The target is a plasmid stabilization protein from Bacillota, or possibly one domain of it.

Target sequence: MKYSVIRTDKFNDQLTDIILYINATFSKKEAIEYLDFLEIQINNLSEFLYIGVVPSYQPIAKQGYRALVCKQNIIFYKVNEEKKEIVLHIIVSSKKNYLYMI

Starting binder sequence: SRELRRFLRELARRFPSRNVQEAIRRLMRAMERFEFASSPDEISEARRELLRAVLEVQDLLKKEGDEAAARRLERYGREFFREYERRRR

Here is the predicted structure of the unmutated complex.
Amino acid sequence: MKYSVIRTDKFNDQLTDIILYINATFSKKEAIEYLDFLEIQINNLSEFLYIGVVPSYQPIAKQGYRALVCKQNIIFYKVNEEKKEIVLHIIVSSKKNYLYMI
Amino acid sequence: SRELRRFLRELARRFPSRNVQEAIRRLMRAMERFEFASSPDEISEARRELLRAVLEVQDLLKKEGDEAAARRLERYGREFFREYERRRR
């Protein structure tokens, strides 16, 4: 059974920034390959809801966030079991201090 | 949206290459599909296809040596995405 995937405006903006950055810095091929990779990971997440890890930072974990590592970036998402939805809140570089972004 | 379409028509005049012309047409069609997408799944798919189309035109503009046009396309593309997302709230 697949949950619906809801992507926030913030997630969409961040994803666009990442893809455009890869295209500008490396190549169109690498940008498209990463975009395809992300979409596969998101599709897997819709079937395997809790495959992302629980964040080690307790306040974020207590809010119900899970973290899906996608190479250089991390997707922070929540599962809404009542609505059968996964909400993708942000996608950020694993090298950034993302605690203030949540 | 009118600004991005105006810019794309300008690019089509400046770059008569068949590859650039075809990439611009694909981008315009992707913009249309995104504008009329209604379900969350349709919106996500159309957004992905629109992003791919922008990357294709940007790549061709860089190969033509026009980095400034590629940066302008990026800015207009971001504005287009944000305009339509705001309207759906």
């Amino acid at each position: 059974m697949k949950y619906s995937v809801i992507r926030t405006d913030k997630f969409n903006d961040q994803l666009t920034d990442i893809i455009l950055y890869i295209n500008a810095t490396f190549s169109k091929k690498e940008a498209i390959e990463y975009l395809d990779f992300l979409e596969i990971q998101i599709n897997n997440l819709s079937e395997f809801l809790y495959i992302g890890v629980v964040p080690s930072y307790q306040p974020i974990a207590k809010q119900g966030y899970r973290a899906l590592v996608c190479k250089q970036n991390i997707i922070f998402y929540k599962v809404n079991e009542e609505k059968k939805e996964i909400v993708l809140h942000i996608i950020v570089s694993s090298k950034k201090n993302y605690l203030y972004m949540i | 949206s009118r600004e991005l379409r105006r810019f794309l028509r300008e690019l089509a005049r400046r770059f008569p290459s068949r590859n650039v012309q075809e990439a611009i047409r694909r981008l315009m069609r992707a913009m249309e599909r995104f504008e009329f997408a209604s379900s969350p799944d349709e919106i996500s798919e159309a957004r992905r296809e629109l992003l791919r189309a922008v990357l294709e035109v940007q790549d061709l503009l860089k190969k033509e040596g026009d980095e400034a046009a590629a940066r302008r396309l990026e800015r207009y593309g971001r504005e287009f995405f944000r305009e339509y997302e705001r309207r759906r709230r």

Every structure and change in binding described here comes from a computational model, not from measurement.

## Step 1: position 76

Q: What does the binder substitution Y76->R do?

A: It is predicted to be tolerated, leaving things about level. Neither tyrosine nor arginine at this helix 4 position makes lasting contact with the target. The starting design remains the incumbent, the best so far.

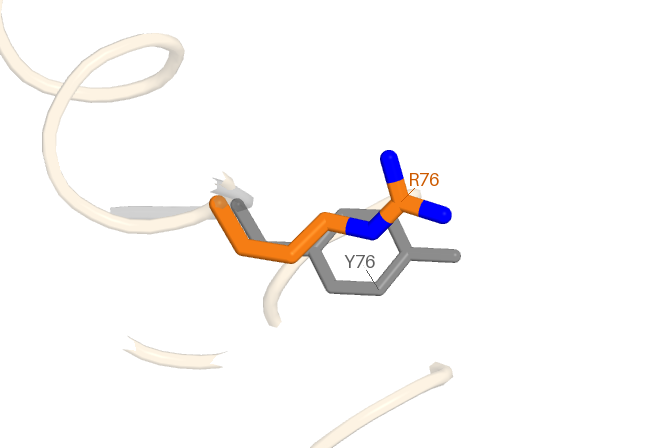
Y76->R, with no target residue near enough to draw; close-ups show old side chains in gray, new ones in orange and target residues in blue. Throughout, dashed lines are the polar contacts of just the one model drawn; the text goes by what most predictions agree on, which may be fewer bonds.

## Step 2: positions 44 and 48

Q: How do S44->W and R48->Y fare in helix 3?

A: They come out behind in the prediction and are dropped. Serine only grazes target R7, whereas tryptophan rests against R7, L15 and E39 and hydrogen-bonds to E39. Tyrosine keeps arginine's packing on target L35 and E39 and adds a hydrogen bond to D36. These contacts do not explain the loss, though removing a positive charge near acidic residues may matter.

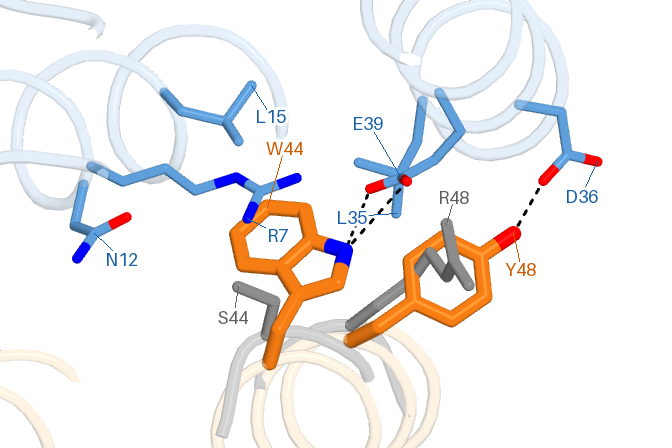
S44->W and R48->Y beside target R7, L15, L35, D36 and E39.

## Step 3: positions 51, 52 and 85

Q: What follows from L51->Q, R52->Q and E85->S?

A: A large predicted loss, so the incumbent stays. In helix 3, Q51 gives up leucine's hydrophobic seat on target I19 and L20 for L35, and Q52 retains target I32 but loses the salt bridge to D36. In helix 4, S85 still hydrogen-bonds to target N12. The binder shifts, reaching target K2 and N43 while its R47 lets go of N12 and T16. A polar group may suit leucine's site poorly, but no substitution is isolated.

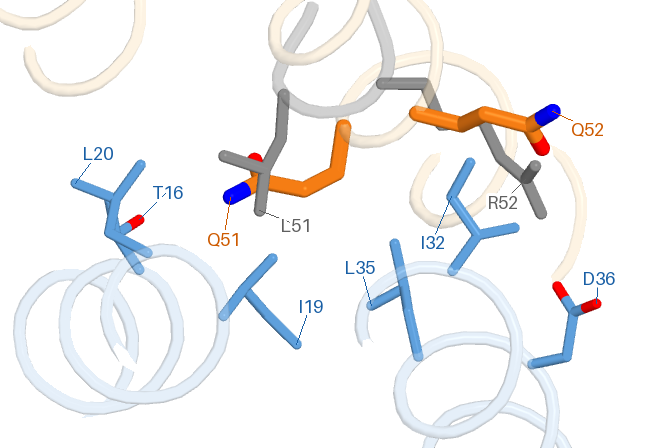
L51->Q and R52->Q near target I19, L20, I32, L35 and D36.

## Step 4: positions 62 and 89

Q: What happens with K62->A and R89->A?

A: The pair is predicted to be damaging and is not kept. Helix 3 loses lysine's hydrogen bond to the backbone of target N23, and the binder's tail loses its salt bridge to target D9. Binder R48 gains a bridge to target D36, but R47 forfeits its hydrogen bonds. Alanine is probably too short to hold these edges of the interface.

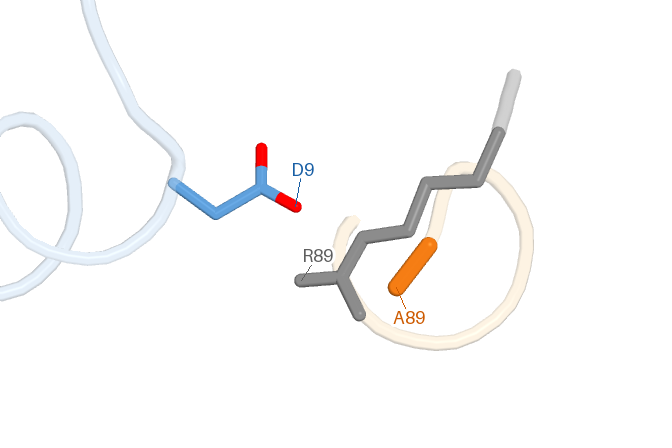
R89->A next to target D9.

## Step 5: positions 52, 78 and 85

Q: Where do R52->I, R78->D and E85->L leave the design?

A: Far behind in the prediction, and they are discarded. The model cannot place this variant reliably. In the incumbent, R52 pairs with target D36, R78 in helix 4 pairs with target D17, and E85 hydrogen-bonds to target N12. Aspartate at 78 would turn attraction into repulsion, one plausible contributor.

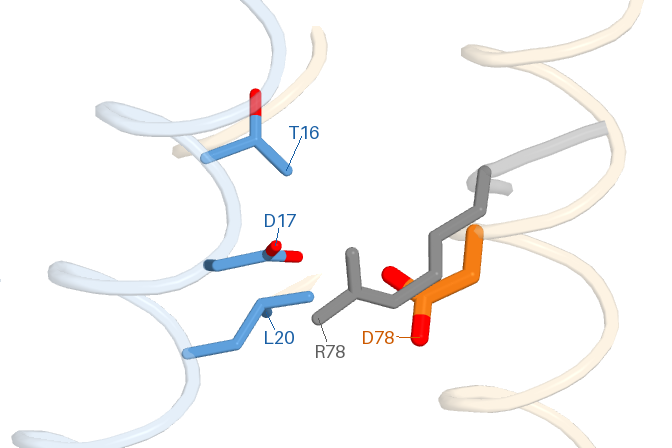
R78->D with target T16, D17 and L20.

## Step 6: positions 55 and 85

Q: What is the effect of L55->N with E85->D?

A: The predicted loss is large, and neither is adopted. No dependable binding arrangement emerges. L55 in helix 3 lies against target N23, near hydrophobic side chains that asparagine may suit poorly. Aspartate shortens position 85's reach toward target N12 while keeping a negative charge near D9 and D13. Either could be responsible.

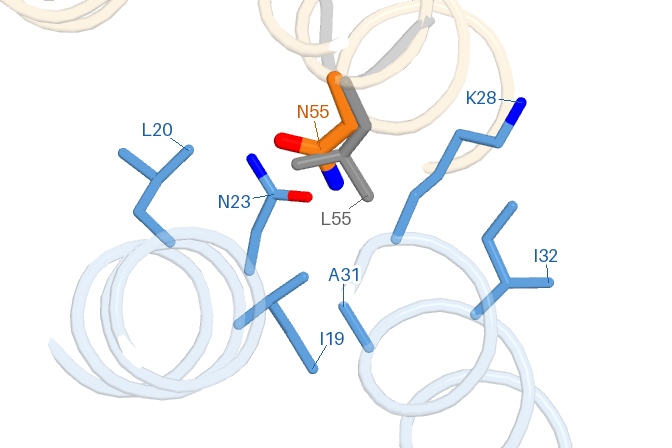
L55->N, laid onto the earlier design's pose, among target I19, N23, K28 and I32.

## Step 7: positions 3, 56 and 62

Q: How does the combination E3->V, E56->D and K62->R compare?

A: It comes out ahead in the prediction and becomes the incumbent. Position 3, in helix 1, has no stable target contact either way. In helix 3, the shorter D56 preserves the salt bridge to target K28, while R62 trades lysine's backbone hydrogen bond for light contact with target N23 and A24. The contacts offer no clear reason for the gain.

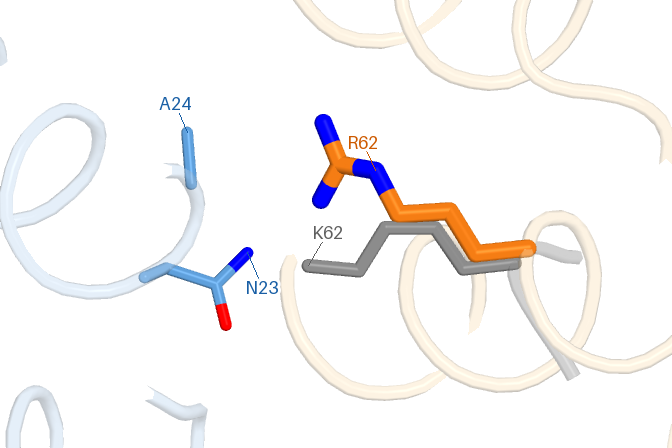
K62->R beside target N23 and A24.

## Step 8: positions 47, 51 and 55

Q: What comes of R47->S, L51->V and L55->T?

A: They are predicted to be severely damaging, so the incumbent stands. The variant's placement is uncertain. In the incumbent, R47 engages target N12 and T16, L51 covers I19 and L20, and L55 lies against I19, N23, K28 and I32. All the replacements are shorter, which probably leaves the middle of helix 3 unable to fill the target's surface.

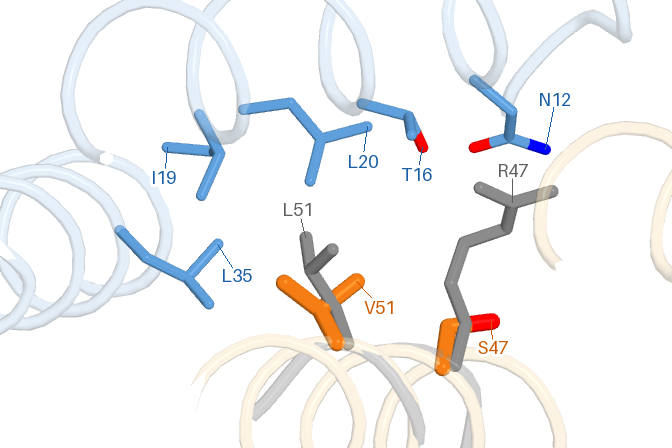
R47->S and L51->V, laid onto the earlier design's pose, near target N12, T16, I19 and L20.

## Step 9: positions 48, 78 and 85

Q: What do R48->Q, R78->V and E85->L bring?

A: A large predicted loss, and they are set aside. The model finds no convincing complex. The substitutions remove a positive charge beside target E39, the salt bridge to target D17 and the hydrogen-bonding group facing target N12. Neutral side chains may complement this acidic surface less well.

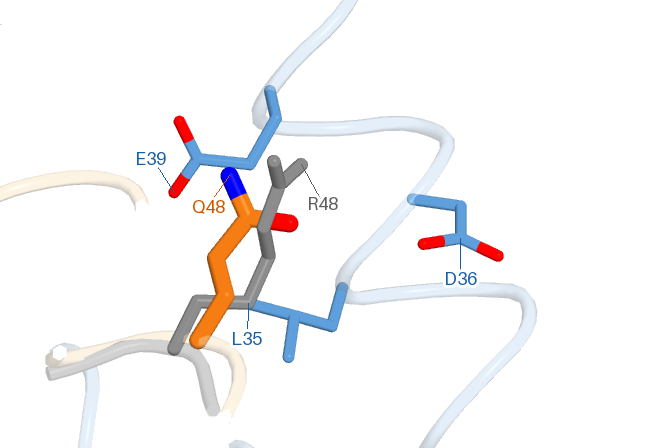
R48->Q with target L35, D36 and E39.

## Step 10: positions 56 and 85

Q: How does the binder respond to D56->A and E85->L?

A: It falls far behind in the prediction, and the incumbent is unchanged. Alanine cannot form aspartate's salt bridge to target K28. Leucine removes a negative charge near target D9 and D13, but loses the hydrogen bond to N12 and only brushes those residues. Binder R47 also loses its bond to target T16. The lost polar contacts seem to outweigh any relief from repulsion.

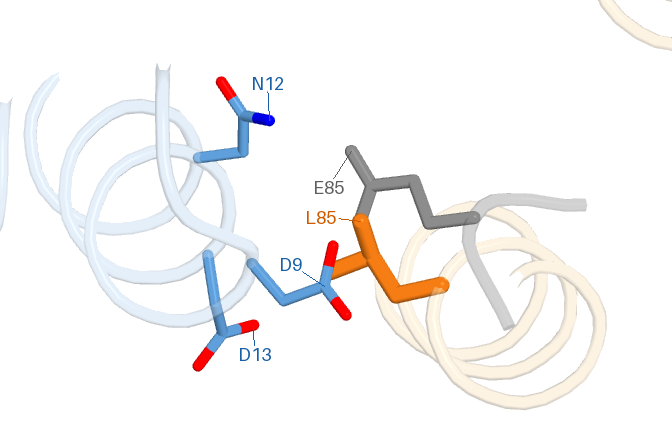
E85->L near target D9, N12 and D13.

## Step 11: position 47

Q: What does R47->M do alone?

A: It is predicted to be highly damaging and is rejected. Methionine still leans on target N12 but cannot supply arginine's hydrogen bond to T16. Binder L51 moves from target I19 toward T16, and E85 settles against target D9. Since this substitution is isolated, it suggests that position 47 needs arginine's charged, hydrogen-bonding tip as well as length.

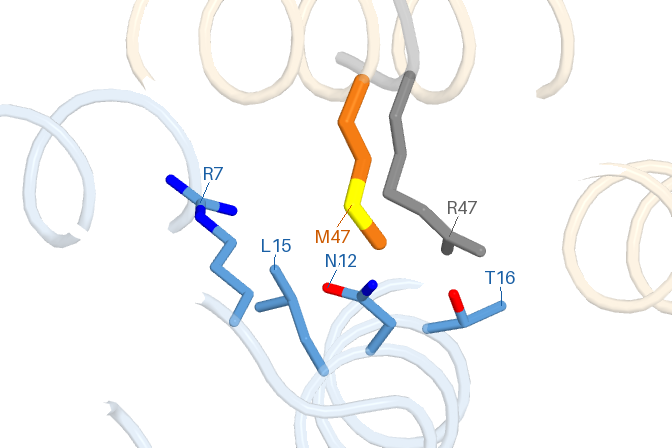
R47->M among target R7, N12, L15 and T16.

## Step 12: positions 44, 74 and 78

Q: What is the result of S44->E, E74->M and R78->L?

A: The predicted loss is large, and none carries forward. The model gives no trustworthy placement. In the incumbent, S44 grazes target R7, while E74 and R78 in helix 4 both rest on target L20. Hydrophobic replacements might suit that leucine, but L78 cannot pair with target D17, which may be part of the cost.

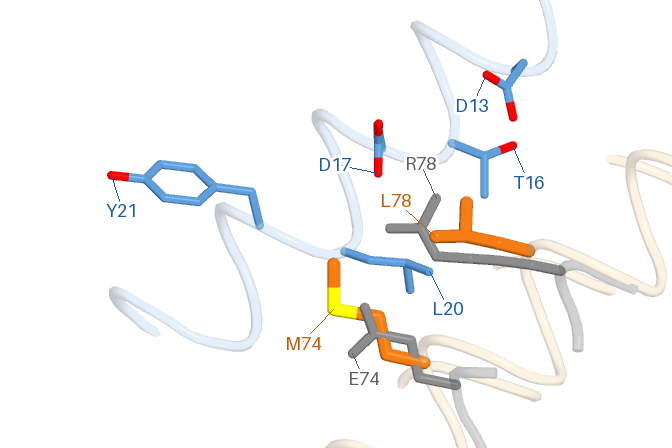
E74->M and R78->L around target D17, L20 and Y21.

## Step 13: positions 56 and 58

Q: How do D56->W and Q58->R turn out?

A: They come out far behind in the prediction and are abandoned. How this variant would sit is unclear. In the incumbent's helix 3, D56 pairs with target K28 and Q58 hydrogen-bonds to target N23. Trading an acid for a bulky ring while adding a positive charge may make the region around K28 less accommodating.

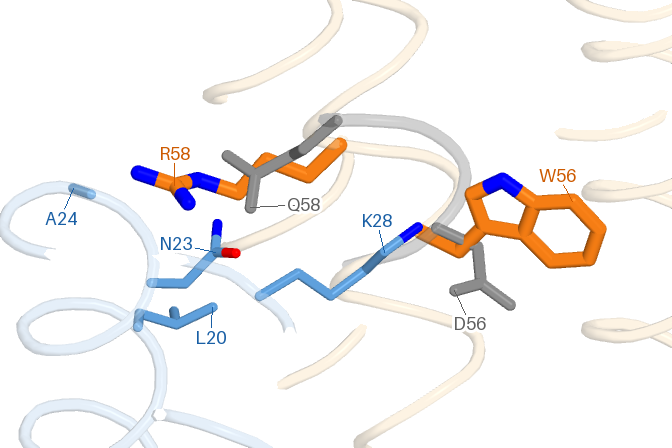
D56->W and Q58->R near target N23, A24 and K28.

## Step 14: positions 40 and 78

Q: What about P40->K with R78->F?

A: This pair gives a large predicted loss and is not retained. No reliable pose results. P40, early in helix 3, only skims target V5 and I6. Phenylalanine at 78 could cover target L20 but offers no charge to D17, making it the likelier cause, though the pair is not separated.

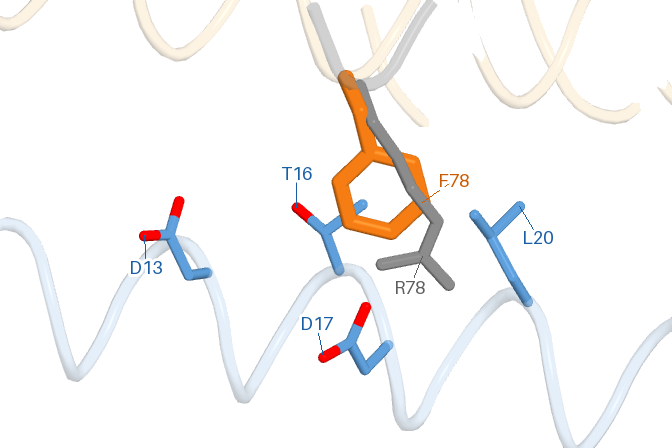
R78->F with target D13, T16, D17 and L20.

## Step 15: position 78

Q: What does R78->K change?

A: It yields a predicted gain and becomes the incumbent. Lysine keeps the salt bridge to target D17 and the packing on L20, though it no longer packs on D17. Binder L51 adds contact with target T16, and R62 settles onto target A24. A slimmer cation may let the helices seat better, and it retains the charge that aspartate, valine, leucine and phenylalanine lack.

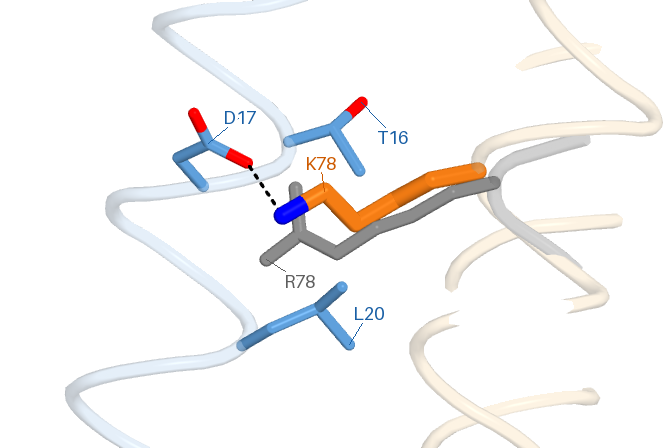
R78->K beside target T16, D17 and L20.

## Step 16: positions 47, 51 and 55

Q: How do R47->Q, L51->M and L55->V perform?

A: They are predicted to be very damaging, and the incumbent holds. The model cannot settle on a pose. Glutamine lacks arginine's charge and reach toward target T16. Methionine and valine remain hydrophobic but reshape the surface that the leucines present to target I19, L20 and N23. Given step 11, losing R47 could be enough, so the leucines' share is unknown.

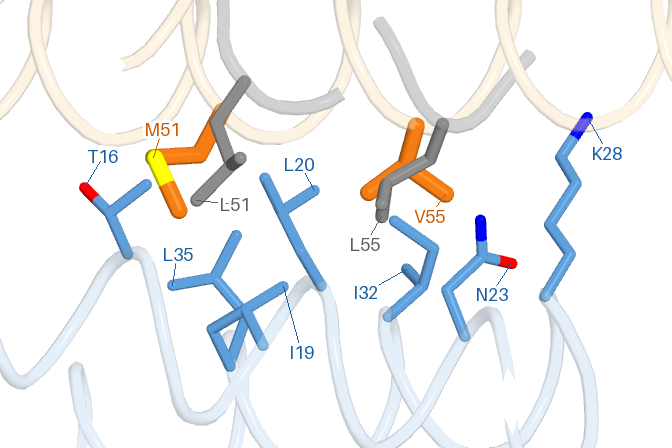
L51->M and L55->V among target T16, I19, L20, N23 and I32.

## Step 17: positions 40 and 52

Q: What happens with P40->R and R52->K?

A: They are predicted to be advantageous, and both are kept. Proline has no persistent contact in the incumbent, whereas arginine lies against I6 on the target's strand. R52 by now only grazes target I32, while lysine packs on L35 and forms a salt bridge with D36. Binder R48 also gains a bridge to target E39. Better charge pairing plausibly helps, but the credit cannot be divided.

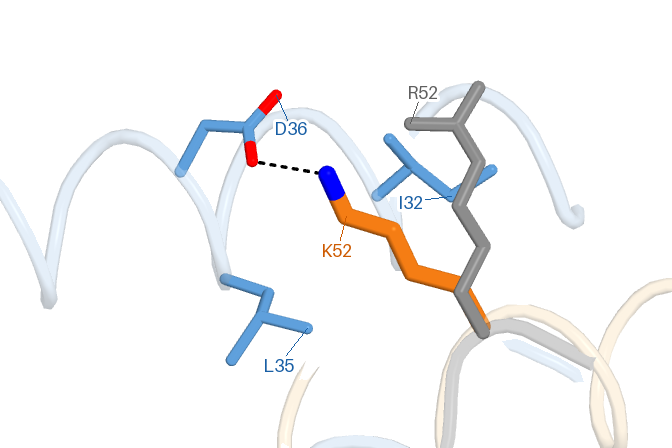
R52->K with target I32, L35 and D36.

## What the predictions favor

The best design overall carries E3->V, P40->R, R52->K, E56->D, K62->R and R78->K. It comes out far ahead of the start in the prediction, with a confidently modelled interface.

Final binder sequence: SRVLRRFLRELARRFPSRNVQEAIRRLMRAMERFEFASSRDEISEARRELLKAVLDVQDLLRKEGDEAAARRLERYGKEFFREYERRRR

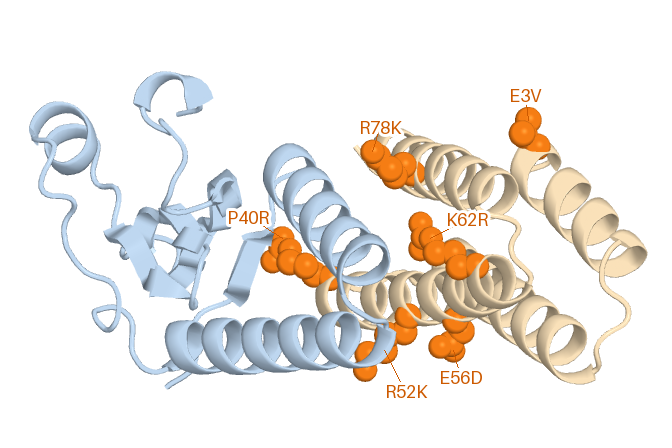
The whole final complex, with the target pale blue, the binder pale orange and side chains that differ from the start as orange spheres.

The predictions favor a hydrophobic center ringed by polar partners. Binder L51 and L55 cover target T16, I19, L20 and N23, with E74 and F81 packing alongside. R47 hydrogen-bonds to target N12 and T16, and has the clearest individual support.

The target's acids are best met by long, positive side chains: binder R48 for E39, K52 for D36, K78 for D17, R82 for D13 and R89 for D9. At 78, lysine is favored over arginine. Target K28 takes the opposite charge, from binder D56 and D59. Binder Q58 and E85 hydrogen-bond to target N23 and N12, while R40 and R62 pack at the edges.

The predictions argue against replacing R47, removing the positive charge at 78 or the negative charge at 56, shrinking the central leucines or making them polar, and altering E85 merely because acids lie nearby. Except for R47, these cautions rest on combined substitutions and are less certain.